# Shaping a nanobody against an HMG box protein

A glutamate on a helix of the target, an HMG box domain-containing protein from Rhizophagus irregularis, meets the starting nanobody through salt bridges, hydrogen bonding and close packing. Every structure and every verdict on binding here comes from a computed prediction, not a measurement.

Target sequence: MSDDITERVNEDNDTQVEKIISEINIHELFHVGNVKKVIESKNRNPSEEIGSWKLFNKVFKDVCPNYDNIEPMIISRVKTKIWESASANQKSIYATYSQNHNEEIRKIFPGVCPSA

Starting nanobody: QVQLVETGGGLVQAGGSLRLSCAASGRTFSLYIMAWFRQAPGTEREFVALITFLGRIEYADSVKGRFVISRDNDKNMAYLQMNSLKSEDTAIYYCGAGRGTTDLNRRSPSAYDYWGQGTQVTVSS

Here is the predicted structure of the unmutated complex.
């Protein structure tokens, strides 16, 4: 049994999620150039391994208009919906660049295990 | 680029039913708002129904309670089940897809970037 206040809040949040997704350039999120920029960024420790989801989050922050003015719960829903909707090829961009980078880090520092 | 193809139109007697299908190809169907519009000769496209990628649905008053819109993101399909058809439902039905806004403009044809070629629905008395 839903509360009327809870139902209205959920509808407002859904509207915000729909609006933000409609404003995002999905092509830029899954553009290899943008993924490479994040991995190669001077603002990132180049010796640090990075998982595909963390890599996606960093690219998302760069692409999402008005990111800093959006509530974190809304951002989380937007990222999740976009990722769930992405094709295997789109997801593989992040997996491939993450794996290639992390393999190079492991060659430089043998025996180092990334924390979970 | 999204390509849309409508099927399921035809001739039906008043009171009958038809189910329209809209097959989408191309990128990221599950992030598009899907809509059905219709157009009778000499008129502009009229909003019929929409379904957002979060599953929110809107209907034109003239079809509410008789038509049911749905989508299947796994199959890249949108559907319009049309029941209790009336002669005034006779039109070419168009499937539209857009990234558009979630405001009042989504009932406007301008909110949709891609369109099918349309399928004719004819309701006889």
């Amino acid at each position: 049994m839903s509360d009327d206040i809870t139902e209205r809040v959920n509808e407002d949040n859904d509207t915000q999620v729909e609006k933000i997704i409609s404003e995002i350039n999905i092509h830029e999120l899954f553009h290899v150039g943008n993924v490479k920029k994040v991995i190669e960024s001077k603002n990132r420790n180049p010796s640090e391994e990075i998982g595909s989801w963390k890599l996606f989050n960093k690219v998302f922050k760069d692409v999402c208009p008005n990111y800093d003015n959006i509530e974190p719960m809304i951002i989380s829903r937007v990222k999740t919906k976009i990722w769930e909707s992405a094709s295997a090829n789109q997801k593989s961009i992040y997996a491939t660049y993450s794996q290639n980078h992390n393999e190079e880090i492991r060659k430089i520092f043998p025996g180092v295990c990334p924390s979970a | 680029q999204v390509q849309l193809v409508e099927t399921g139109g035809g001739l039906v007697q008043a009171g009958g039913s038809l189910r329209l299908s809209c097959a989408a190809s191309g990128r990221t169907f599950s992030l598009y708002i899907m809509a059905w519009f219709r157009q009778a000769p000499g008129t502009e496209r009229e909003f019929v129904a929409l379904i957002t990628f979060l599953g929110r649905i809107e209907y034109a008053d003239s079809v509410k309670g008789r038509f049911v819109i749905s989508r299947d993101n796994d199959k890249n399909m949108a559907y319009l089940q049309m029941n209790s058809l009336k002669s005034e439902d006779t039109a070419i039905y168009y499937c539209g897809a857009g990234r558009g806004t979630t405001d009042l403009n989504r009932r406007s044809p301008s909110a949709y970037d891609y369109w099918g070629q349309g399928t004719q629905v004819t309701v006889s008395s």

Numbering runs sequentially along each chain, not by an antibody scheme, which makes that glutamate E18. Each candidate is built from the best design so far, called the reference, and compared with it.

## CDR1 and CDR2 against the helices

What does L31F+F53D do to the starting design?

Result: It ranks far worse, and cannot be placed reliably on the target. In the reference, CDR1's L31 rests against target I21, I26, K81, I82 and S85, while CDR2's F53 lies against E18, I21 and K81. A ring may crowd the first site, and aspartate may be repelled by E18, but the effects cannot be separated.

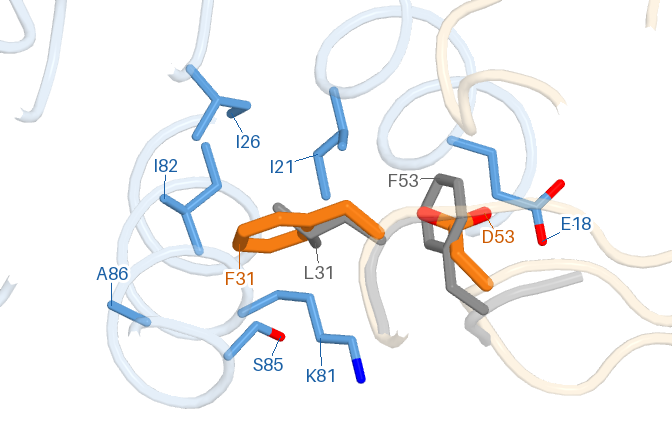
L31F+F53D laid onto the reference pose, with old side chains gray, new ones orange, and target residues including E18, I21 and K81 blue. Only one of the repeated predictions is pictured each time, with dashes for its possible hydrogen bonds; a bond that most other predictions lack is treated as absent in the text.

How does S30F fare in CDR1?

Result: It underperforms in silico. Phenylalanine cannot make the serine's hydrogen bond to target S85, and the pose becomes uncertain. Its bulk is a plausible problem so close to the helix.

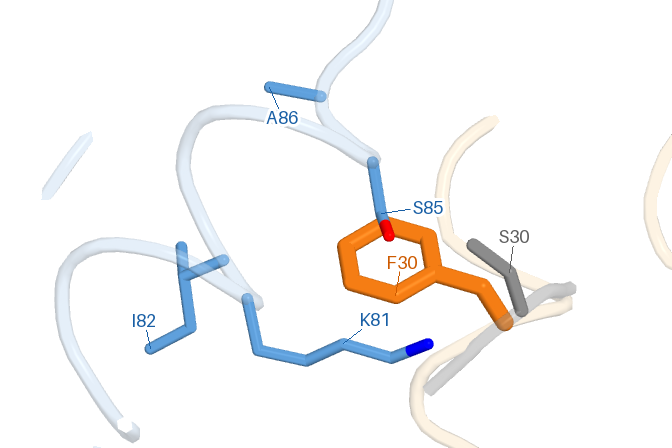
S30F beside target K81, I82, S85 and A86.

What about L31D+F53W?

Result: This pair ranks worse, with no dependable pose. Aspartate brings a charge to the greasy patch around target I21 and I26, while tryptophan enlarges the side chain facing E18 and K81. Either could be responsible.

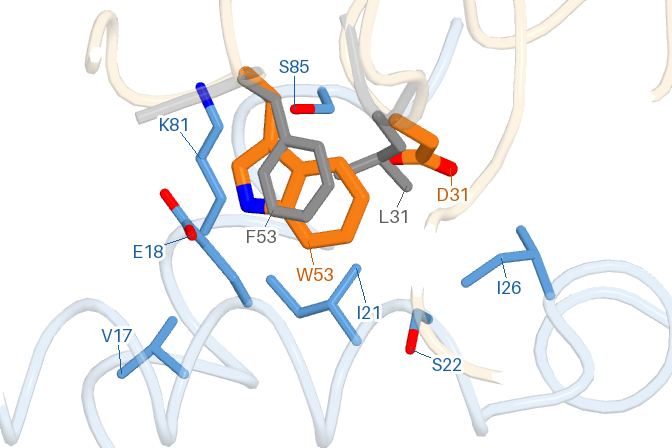
L31D+F53W overlaid on the reference pose near target E18, I21, I26 and K81.

## CDR3 and its neighboring loops

What follows from R99N?

Result: The candidate underperforms by a wide margin, and its placement is unresolved. R99 in CDR3 hydrogen-bonds to the backbone of target I21 and I24. Asparagine can also donate hydrogen bonds, but probably lacks the reach or charge needed here.

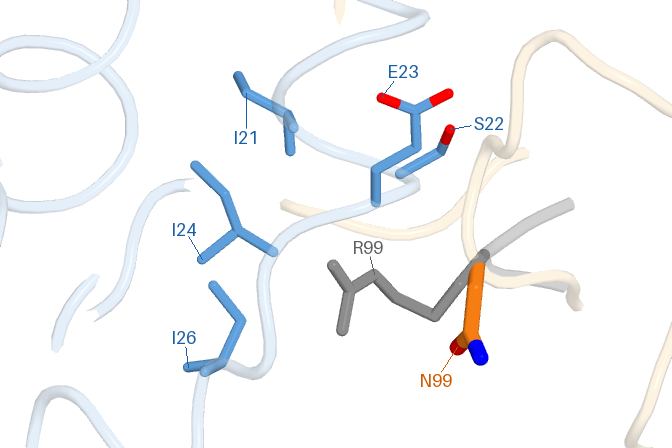
R99N on the reference pose, with target I21, S22, I24 and I26.

How does F53L+T101S compare?

Result: It outperforms the starting design in silico and becomes the reference. Binder L53 keeps the phenylalanine's contacts with target E18, I21 and K81, including the backbone hydrogen bond to K81, so a ring appears unnecessary. In CDR3, T101 only grazes target S22, and S101 has no lasting contact. These contacts do not explain the gain or assign it to either substitution.

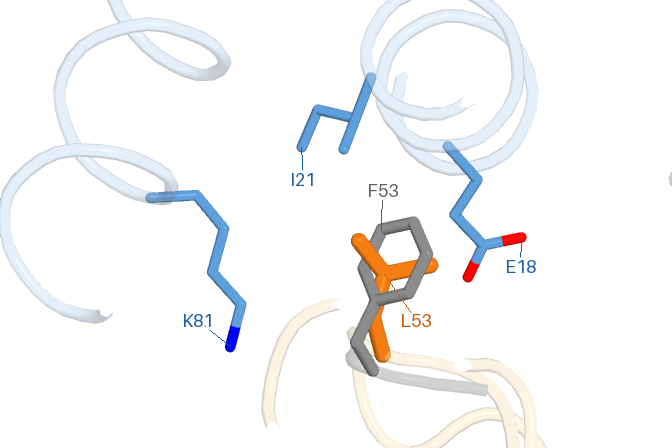
F53L among target E18, I21 and K81.

Where does T28Q+L31P+R99W+T102H land?

Result: It ranks far worse, without a trustworthy pose. Binder T28 in CDR1 is peripheral, and T102 in CDR3 has no steady partner. Likelier causes are proline, which may distort CDR1 where L31 meets target I26, K81 and S85, and tryptophan, which replaces the arginine bonded to the backbone of I21.

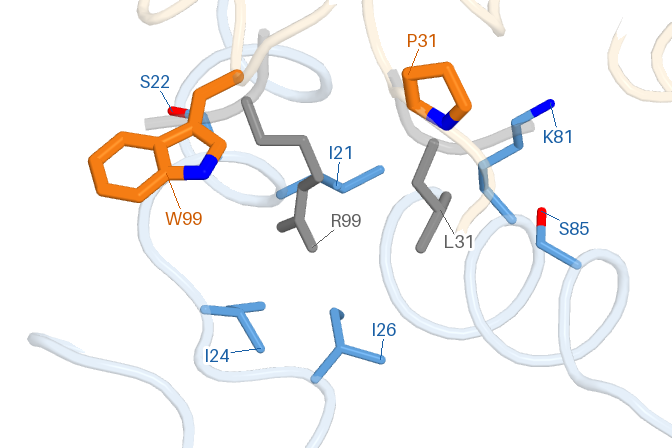
L31P and R99W superimposed on the reference pose near target I21, I24, I26 and S85.

And L54P+R99W?

Result: The pair underperforms heavily, and no clear pose emerges. CDR2's L54 lies across target D14, V17, E18 and K81, where proline would offer less surface and a stiffer backbone. The arginine at binder position 99 goes too, so neither substitution can be blamed alone.

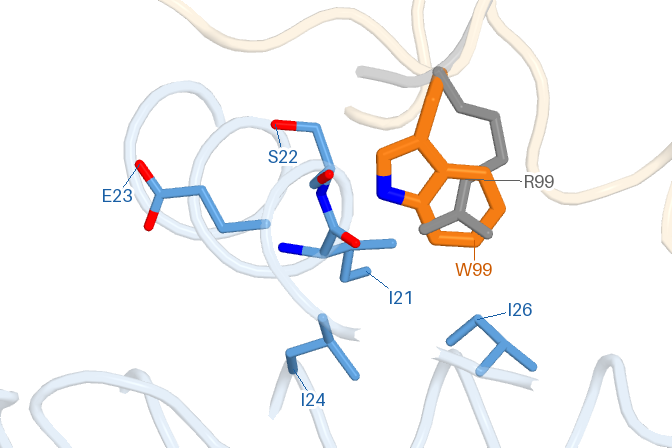
R99W laid onto the reference pose beside target I21, S22, E23 and I24.

## The CDR1 rim and the acidic helix

What is the effect of T28N?

Result: It ranks worse, and its position on the target is uncertain. Binder T28 only brushes target I26 and Q90, so its contacts offer little explanation for the drop.

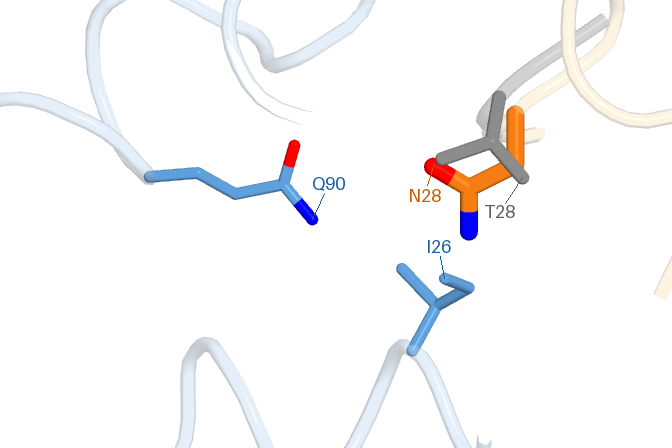
T28N overlaid on the reference pose, with target I26 and Q90.

How does R56F do in CDR2?

Result: It falls far below the reference in silico and yields no reliable pose. Binder R56 lies against target D14, hydrogen-bonds to T15 and forms a salt bridge with E18. A neutral ring offers neither polar interaction, which probably suits this acidic surface poorly.

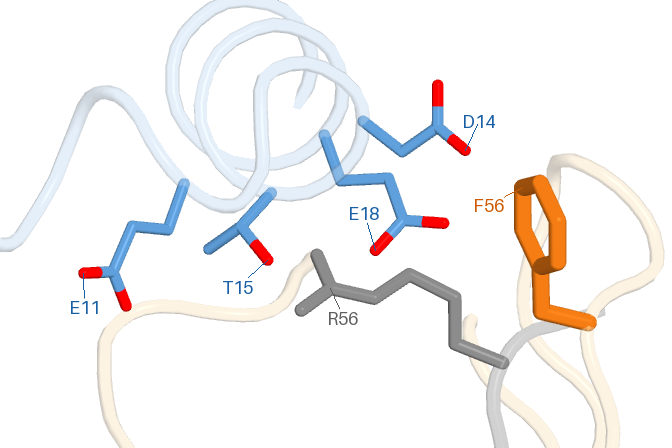
R56F facing target E11, D14, T15 and E18.

What happens with T52Y+T102Q?

Result: The candidate ranks far worse, with its pose unsettled. CDR2's T52 sits against target E18 and hydrogen-bonds to it, whereas binder T102 has no stable contact. Tyrosine carries its hydroxyl much farther out and may not fit, though it is not tested alone.

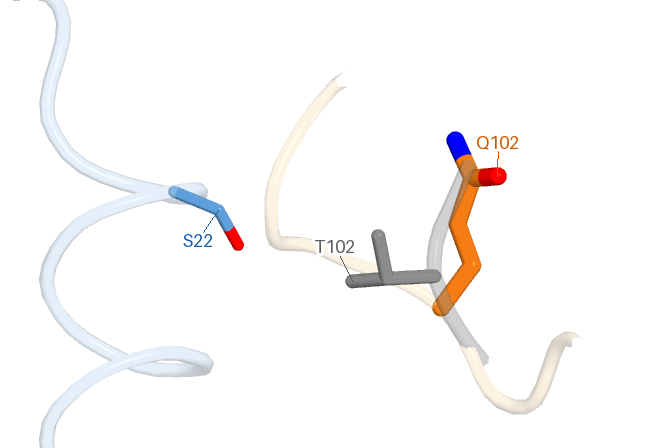
T102Q near target S22.

How does S30G rank?

Result: It ranks better and is carried forward. The hydrogen bond to target S85 disappears, and glycine only skims K81 and S85. Elsewhere, binder R27 gains contact with target Q90, and binder L31 with target I21. A smaller, more flexible residue may let CDR1 settle closer, which also fits the setback with S30F.

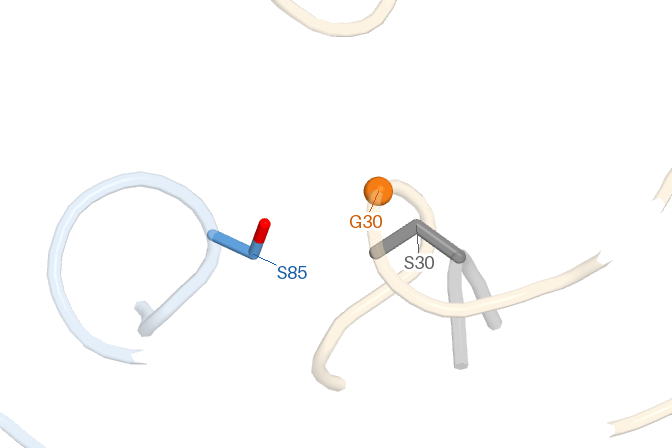
S30G next to target S85.

## CDR3 and the hydrophobic patch

What comes of G98Q+T102K+L104G+N105D, all in CDR3?

Result: The set outperforms the reference in silico and replaces it. Binder positions 98, 104 and 105 have no steady target contact before or after, while 102 goes from resting on target K19 to grazing S22.

The larger shifts lie elsewhere. Binder S101 gains a backbone-to-backbone hydrogen bond with target E18. Binder R56 gives up its bonds to T15 and E18, gaining contact with E11 and a salt bridge to D14. A reshaped loop may be adjusting the whole fit, but no single substitution can take the credit.

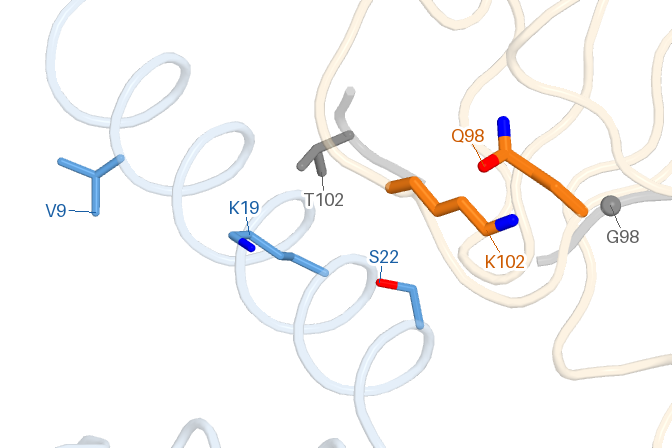
T102K and G98Q with target V9, K19 and S22.

What does L31M change?

Result: It ranks far worse. Methionine still meets target I21, I26, I82 and S85 but loses K81. Binder G30 gains a backbone hydrogen bond to K81, while binder R27 loses target Q90. The drop is large for such modest shifts, suggesting that this patch favors leucine's branched shape as well as its hydrophobicity.

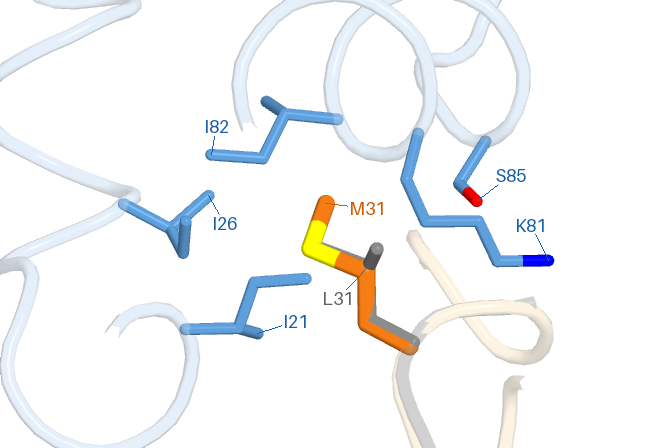
L31M amid target I21, I26, K81, I82 and S85.

How does L54M+R99S+G100P+S101L perform?

Result: It underperforms severely and cannot be positioned with confidence. Methionine alters the side chain covering target V17, and serine is probably too short to reach the backbone of I21 and I24. Proline replaces a lightly touching glycine and, with leucine next door, may disturb the backbone bond from binder position 101 to target E18. Their separate effects are unknown.

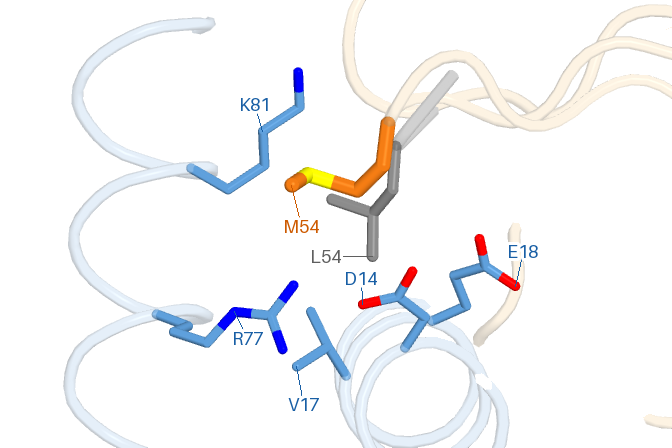
L54M on the reference pose, with target D14, V17, E18, R77 and K81.

What about R99K?

Result: It ranks about level, so the reference keeps its arginine. Lysine preserves the hydrogen bonds to the backbone of target I21 and I24, adds one to that of S22, and still lies against I26. Set beside R99N, this suggests that a long, positively charged donor is what matters.

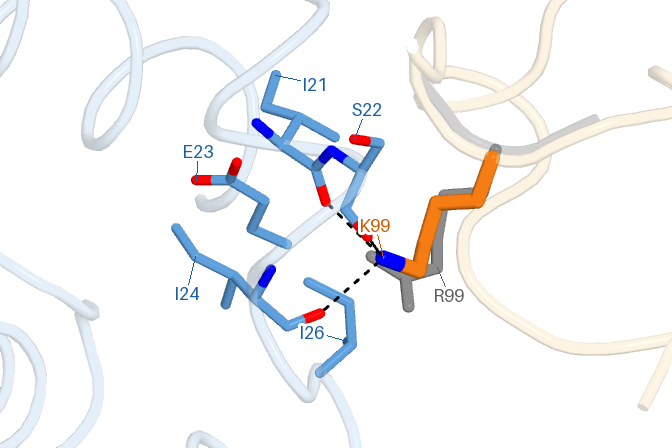
R99K beside target I21, S22, I24 and I26.

Where does L31I+L54I+R99P+D103G stand?

Result: It ranks far worse and has no credible pose. The isoleucines move the side-chain branch point at both leucine sites, and proline cannot supply the arginine's hydrogen bonds. Glycine removes the salt bridge between CDR3's D103 and target K19. Any of these could contribute.

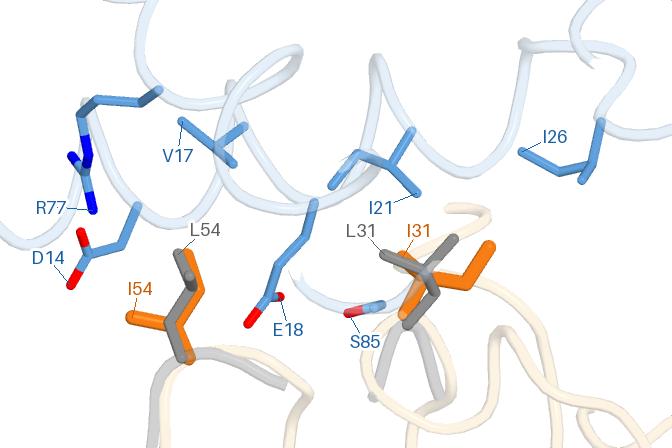
L31I and L54I with target residues including V17, E18, I21 and I26.

## The whole interface

The best design carries S30G+F53L+G98Q+T101S+T102K+L104G+N105D. It ranks far better than the start, and its interface is predicted with confidence.

Final nanobody: QVQLVETGGGLVQAGGSLRLSCAASGRTFGLYIMAWFRQAPGTEREFVALITLLGRIEYADSVKGRFVISRDNDKNMAYLQMNSLKSEDTAIYYCGAQRGSKDGDRRSPSAYDYWGQGTQVTVSS

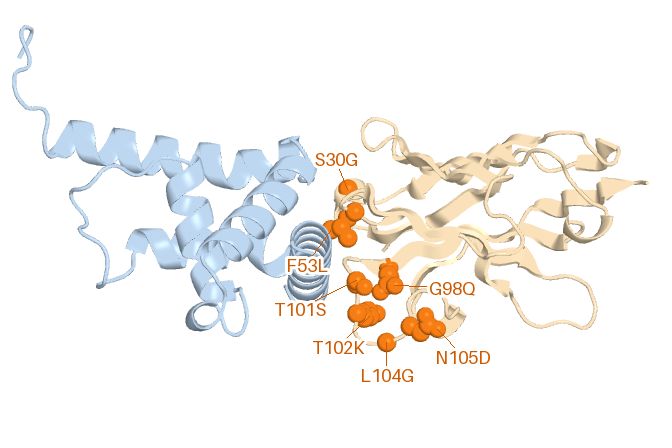
The final complex, with the target pale blue, the binder pale orange, and side chains that differ from the start as orange spheres.

What does this target want from a binder?

The predictions favor leucine at binder position 31, against the patch formed by target I21, I26 and I82, and leucines at 53 and 54, against target E18, K81 and their hydrophobic neighbors. A small residue suits binder position 30, with glycine the best of those tried.

They also favor polar partners around that core. Binder T52, R106 and the backbone of S101 engage target E18. Binder R56 pairs with target E7, E11 and D14, and binder D103 with target K19. At binder position 99, either arginine or lysine reaches the target backbone at I21 and I24.

For predicted binding, the clearest things to avoid are asparagine at binder position 28 or 99, a bulky ring at 30, methionine at 31 and a neutral ring at 56. Prolines in the contact loops and aspartates in the hydrophobic core also look unfavorable, though they appear only alongside other substitutions.